The target was a DUF1330 domain-containing protein from the Terrabacteria group.

Target sequence: MALAIVTWDLPPQEKMEAYNEQARTEWIPAVVRQPGVKEFRGLRNAFHASPHVMSITEYDSLASALKFIETEDFARVMEGLRAAGCTNITVQLWDVSPVIPEPIRPGG

Starting minibinder: SEEERRERARKNLEKLKKKLEELAKRDPEVKDIADRMYKPALSAYLKGFYFEPGDYYNIREDPELGPAALFALVAMQNIFQFQ

Predicted structure:
């Protein structure tokens, strides 16, 4: 299991409608169809501070996450975010903790 | 200064190399991918990039660094942010 965490600041308000449409029709589908994707989540900064947005993609392995980063689909999503007016775009890859290799759930 | 930014970029490239070696020990598939990441990162560094936020788009526009440099740039940022 590995996570890709992408954060960015939203575009100016006048660009938000186009941004939302591209995210729905182009960017999210490009991510979720990739081999090894297990889950995708979109989050907003609770205090409306930067970064405004956090997306989290769970992959079955670090190799799967790295393979997506090599694709033209990934490059197109990153350029799409920039062209839509997003700023402070950051990508992080997170591996499992060696101390906590599996999720810990209360009661189970 | 430019010298400080350049030295920071050099040290970060060394950290990238060490991290890629560590990942390669864990997973042979990751080893192949990691081996491909280092050369574009080194090429971008030699072309004068500091791996700062604005550099992503300039690296992507470079005809020799293009999509491979995007991959290396993303991986480089991840290592610098992993602290």
């Amino acid at each position: 299991m590995a996570l890709a965490i992408v954060t960015w600041d939203l575009p100016p308000q006048e660009k938000m409608e186009a941004y939302n449409e591209q995210a729905r029709t182009e960017w999210i589908p490009a991510v979720v169809r990739q081999p090894g994707v297990k889950e995708f989540r979109g989050l907003r900064n609770a205090f409306h501070a930067s970064p405004h947005v956090m997306s989290i993609t769970e992959y079955d392995s670090l190799a799967s996450a790295l393979k997506f980063i090599e694709t033209e689909d990934f490059a197109r999503v990153m350029e799409g975010l920039r062209a839509a007016g997003c700023t402070n775009i950051t990508v992080q890859l997170w591996d499992v903790s060696p101390v906590i290799p599996e999720p810990i759930r209360p009661g189970g | 200064s430019e010298e400080e930014r350049r030295e920071r970029a050099r040290k970060n490239l060394e950290k990238l190399k060490k991290k890629l070696e560590e990942l390669a020990k864990r997973d042979p598939e990751v080893k192949d991918i990691a081996d491909r990441m280092y050369k574009p990162a080194l090429s971008a560094y030699l072309k004068g990039f500091y791996f700062e936020p604005g550099d992503y788009y300039n690296i992507r526009e470079d005809p020799e660094l293009g999509p491979a440099a995007l991959f290396a740039l993303v991986a480089m940022q991840n290592i610098f942010q992993f602290q």

All structures and changes in binding described here were computed, not measured.

## Round 1

The binder swaps R36W, Y57K and N78S made predicted binding much weaker than that of the starting design, the first parent. Binder R36 had formed a salt bridge with target E70, Y57 had rested against target R82, and N78 had hydrogen-bonded to the backbone of target L93. The variant could not be placed reliably, and any of these contacts may have mattered.

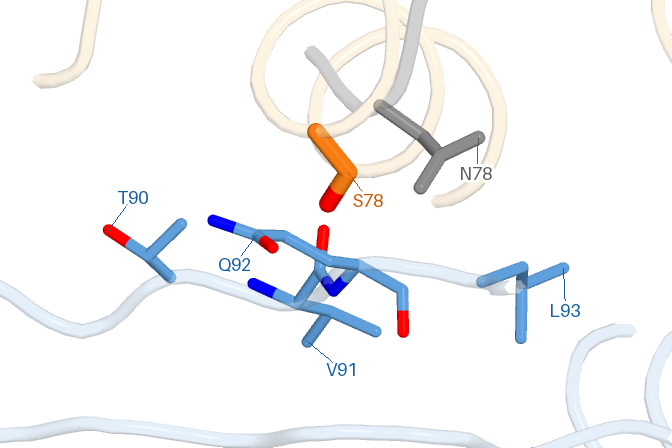
N78S near target T90 to L93, with the variant overlaid on the parent's pose, the old side chain gray, the new orange and target residues blue. Only one of the repeated predictions is pictured each time, with dashes for its possible hydrogen bonds; the text counts only contacts that most of the models share.

## Round 2

With E29W, M37Y and Y57W, predicted binding was much weaker. Tryptophan could not reproduce the salt bridge from binder E29 to target K67, and three larger side chains may have crowded the fit, although no dependable model emerged to confirm this.

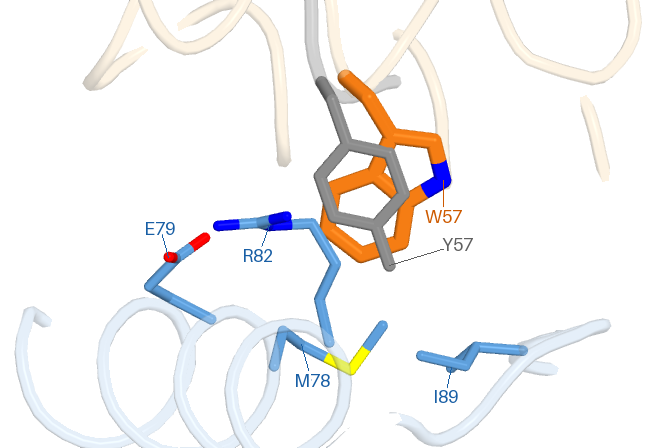
Y57W beside target M78, R82 and I89.

## Round 3

L23M, V30I and R60N weakened predicted binding. Binder L23 had touched target L62, V30 had met target A63 and L66, and R60 had no consistent partner. The new arrangement was uncertain, but this nonpolar patch may be sensitive to side-chain shape.

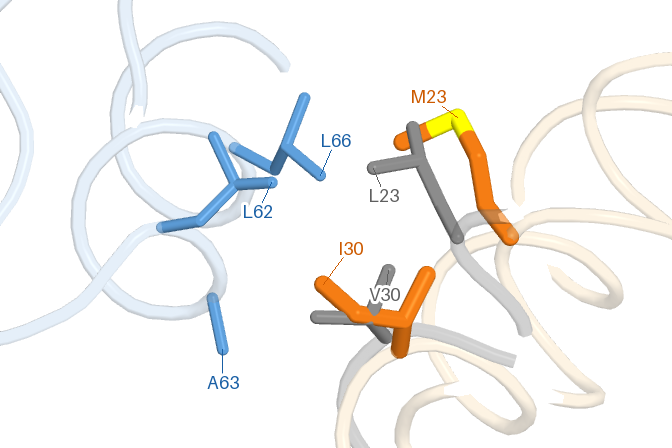
V30I and L23M near target L62, A63 and L66.

## Round 4

Predicted binding became far weaker with R60E, F71L and Q81M. The ring of binder F71 had lain against target L66, I69 and E70, a surface that leucine would probably cover less fully. Without a reliable pose, this could not be separated from the charge reversal at position 60 or the peripheral change at 81.

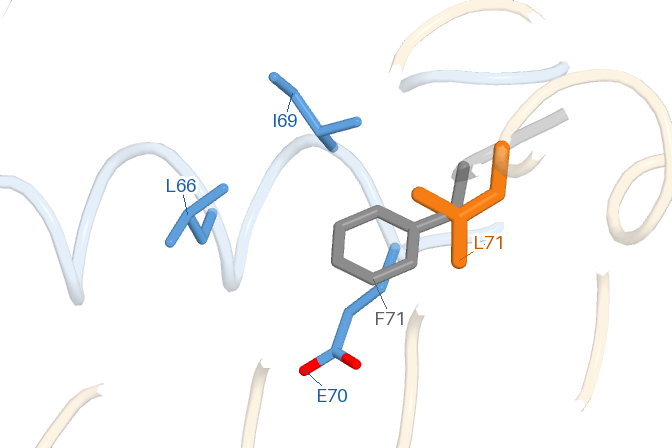
F71L with target L66, I69 and E70.

## Round 5

R26Y, I33K and R36Y gave much weaker predicted binding. The tyrosines removed the charges that had paired with target D95 and E70, while lysine put a positive charge where binder I33 had touched target L66 and K67. Poorer charge matching was a plausible cause, though the complex was not confidently modelled.

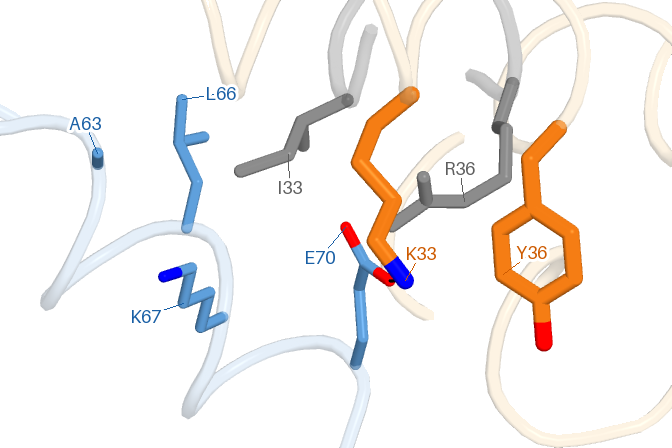
I33K and R36Y alongside target L66, K67 and E70.

## Round 6

The variant carrying E29M, Y57F and Q81M was predicted to bind far more weakly. It lacked the carboxylate that had paired with target K67 and the hydroxyl of the ring beside target R82. Its placement was too uncertain to show which loss counted.

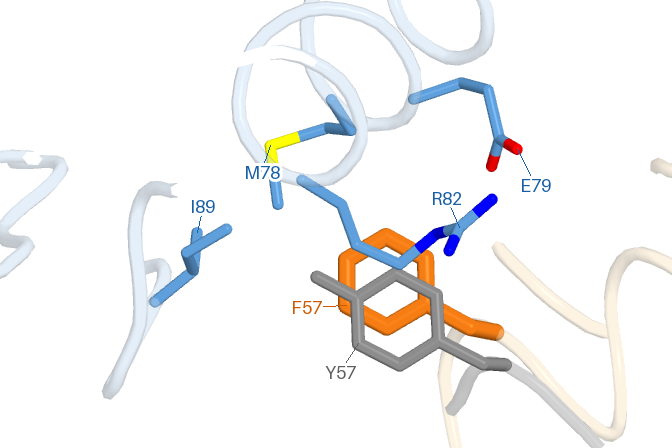
Y57F near target M78, R82 and I89.

## Round 7

R26Y, F71W and Q81E left predicted binding weaker. Binder position 26 could no longer form a salt bridge with target D95, and tryptophan may have been too large for the site at target L66 and I69. No trustworthy pose was available to test either idea.

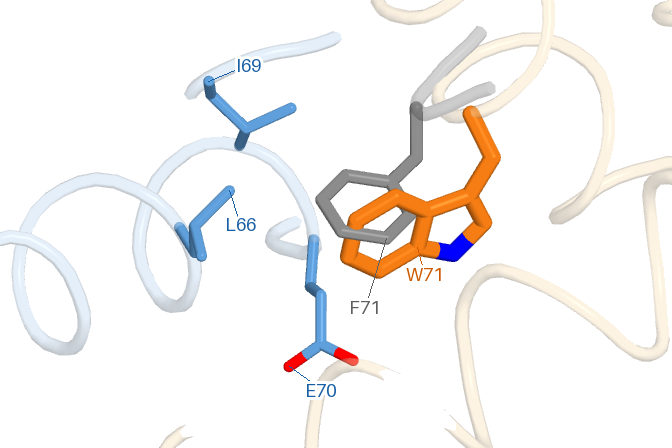
F71W beside target L66, I69 and E70.

## Round 8

Weaker predicted binding followed L23I, D27E and R60S. Binder L23 had contacted target L62, whereas D27 only grazed target A63. Both swaps there conserved chemical character, and with the new pose unresolved, the contacts did not explain the decline.

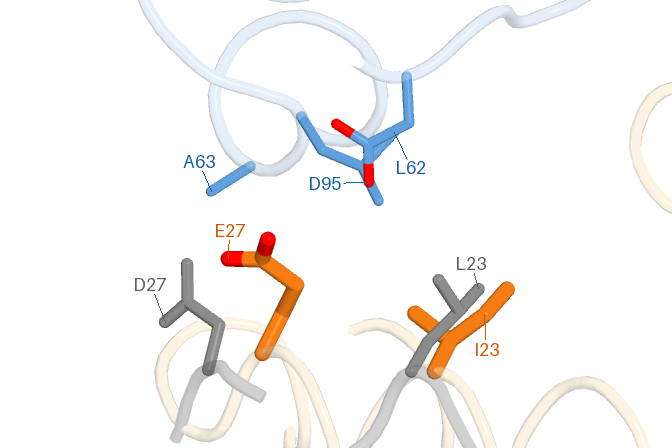
D27E and L23I with target L62, A63 and D95.

## Round 9

I33M, F71Y and N78I weakened predicted binding greatly. Binder I33 and F71 had both contacted target L66, and the isoleucine side chain could not replace the hydrogen bond from binder N78 to target L93. Both packing and hydrogen bonding may have suffered, but the model was inconclusive.

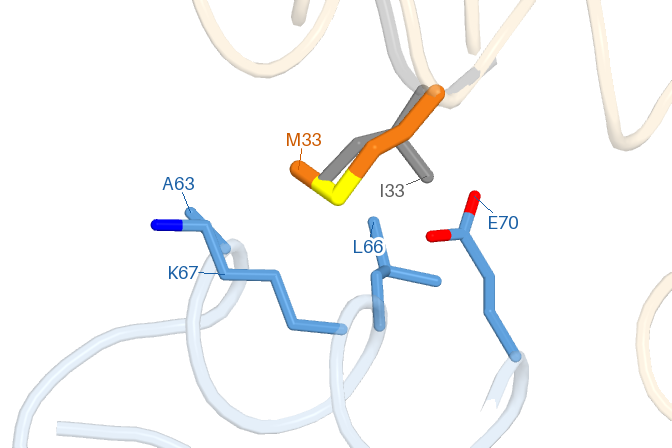
I33M near target A63, L66, K67 and E70.

## Round 10

After A34L, P67K and F71P, predicted binding was weaker. Binder A34 and P67 had made little or no contact. Proline at 71 removed the ring lying on target L66 and I69 and may have distorted the binder's fourth helix, although the bound structure remained uncertain.

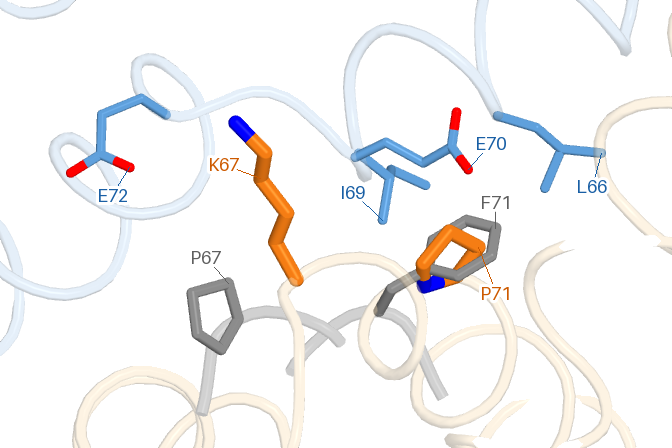
F71P and P67K with target L66, I69, E70 and E72.

## Round 11

E29L, R36K and Q81R produced much weaker predicted binding. Leucine could not pair with target K67, and lysine, though still positive, may have reached target E70 less well than arginine. No convincing pose was found, and the starting design remained the parent.

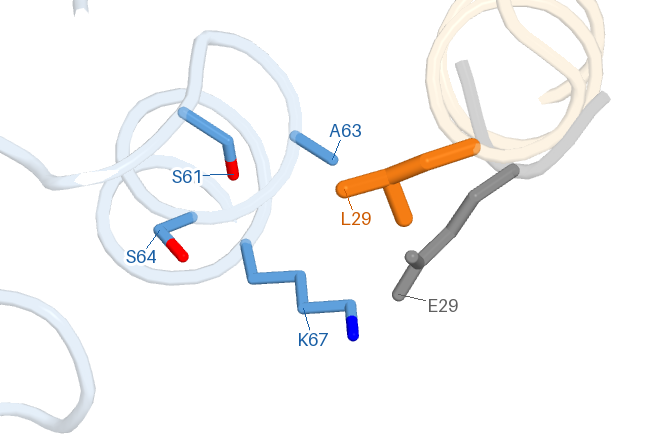
E29L near target A63 and K67, with the variant overlaid on the parent's pose.

## Round 12

P40A, R60L and P63A made predicted binding much stronger, and this variant became the parent. None of the replaced residues had steadily contacted the target, nor did the new alanines, but binder L60 formed a backbone hydrogen bond with target R82. Binder E61 also met R82, Y57 shifted from R82 to target I89, and V30 reached target L62. The salt bridges from binder R26 and E29 disappeared, suggesting that neither was essential.

Removing R60 may have eased repulsion from target R82, yet earlier variants with asparagine, glutamate or serine there, alongside other swaps, had fared worse. Replacing the prolines, one within the second helix, may also have improved the fold. No single swap could be credited.

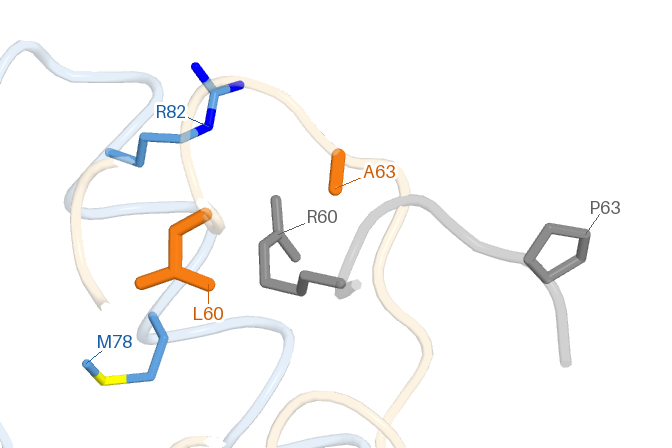
R60L and P63A with target M78 and R82, the old binder overlaid on the new pose.

## Round 13

Against the new parent, Y57L, V74M and N78H gave far weaker predicted binding. Binder Y57 had engaged target N88 and I89, V74 had nestled among target I69, F74 and V91, and N78 had hydrogen-bonded to the backbone of target V91 and L93. Larger side chains at binder positions 74 and 78 may have disrupted this fit, though the variant could not be positioned confidently.

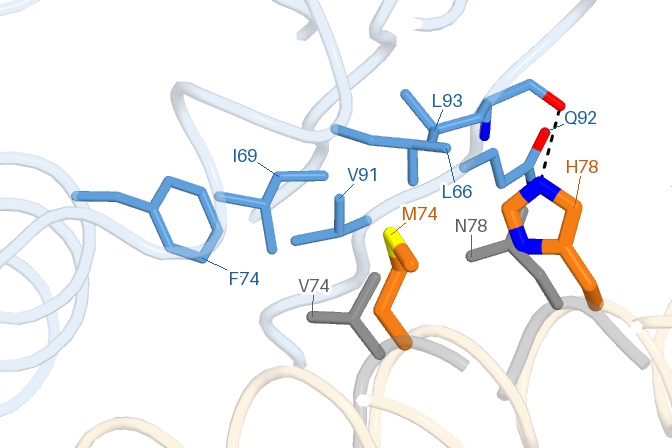
N78H and V74M near target I69, F74, V91 and L93.

## Round 14

Predicted binding was much weaker with Y56R, Y57R and N78D. Binder R56 only brushed target I89, while R57 and D78 kept no stable contacts, and binder V30, E61 and P67 also lost contacts. Aspartate lacks asparagine's amide donor, which probably suited the target strand's backbone, and the arginines may have been repelled by target R82.

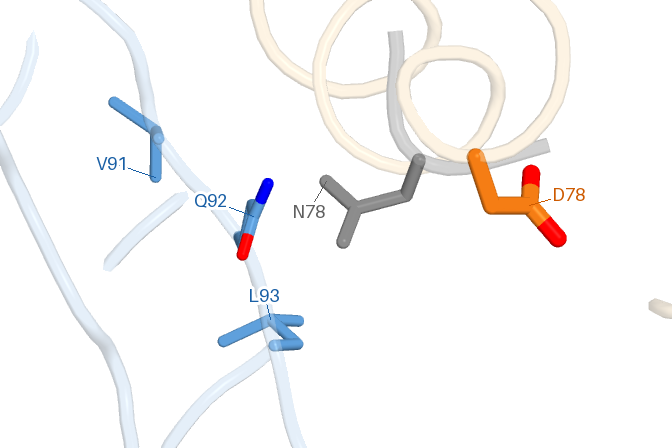
N78D beside target V91, Q92 and L93.

## Round 15

V30A, L70V and L73A strengthened predicted binding and were carried into the parent. Binder A30 kept target A63 but released L62 and L66, V70 kept target F74 and A75 but released M78, and position 73 still had no steady partner. Binder V74 lost target F74, while I33 gained target E70 and M37 gained target L66. The smaller side chains may together have let the second helix settle more closely against the target.

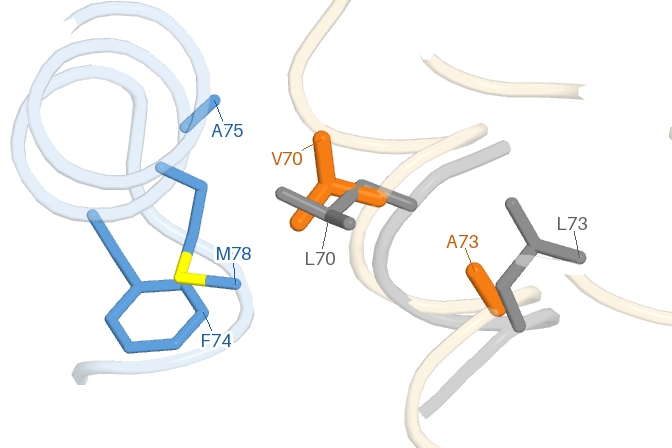
L70V and L73A with target F74, A75 and M78.

## Round 16

L20Y, S43E and Y56P made predicted binding much weaker. Of these binder positions, only 56 had touched the target, lightly at I89 and T90, and none did so steadily afterwards. Binder I33 lost target A63 and E70, although V70 and V74 regained target M78 and F74, respectively. An indirect effect, such as proline disturbing the third helix, seemed plausible.

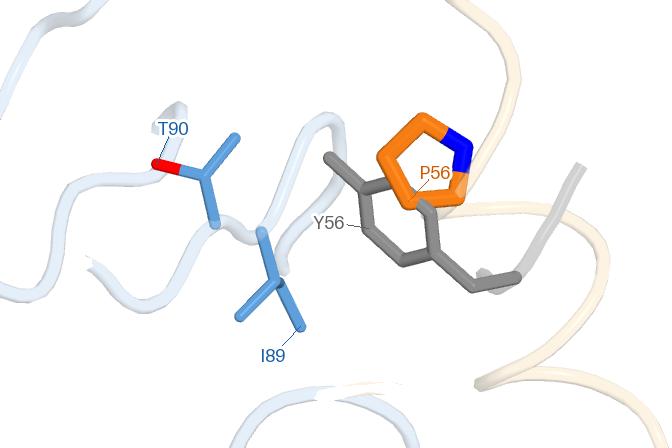
Y56P near target I89 and T90.

## The resulting design

The best design came from round 15 and carried V30A, P40A, R60L, P63A, L70V and L73A. Its interface was confidently modelled, and its predicted binding was much stronger than at the start.

Final sequence: SEEERRERARKNLEKLKKKLEELAKRDPEAKDIADRMYKAALSAYLKGFYFEPGDYYNILEDAELGPAAVFAAVAMQNIFQFQ

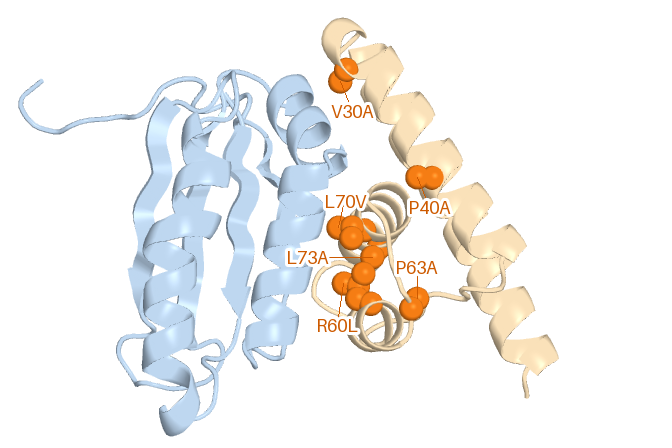
The final complex, with the target pale blue, the binder pale orange and side chains differing from the start as orange spheres.

The predictions favor nonpolar side chains against the target's helices: binder L23 at target L62, a small A30 at target A63, I33 and M37 at target L66, aromatic F71 and compact V74 at target I69, and V70 at target F74 and A75. Around these, they favor binder R36 pairing with target E70, and Y57 and E61 beside target R82. Along the target's strand, the neutral amides of binder Q77 and N78 supply hydrogen bonds to the backbone, while binder F82 covers target Q92 and W94.

The predictions disfavor replacing binder E29, I33, R36, Y57, F71 or N78, and introducing prolines into helices. Because swaps always came in threes, these are patterns rather than isolated effects. The gains came from sets that kept those residues while removing prolines and a positive charge, or trimming nonpolar side chains.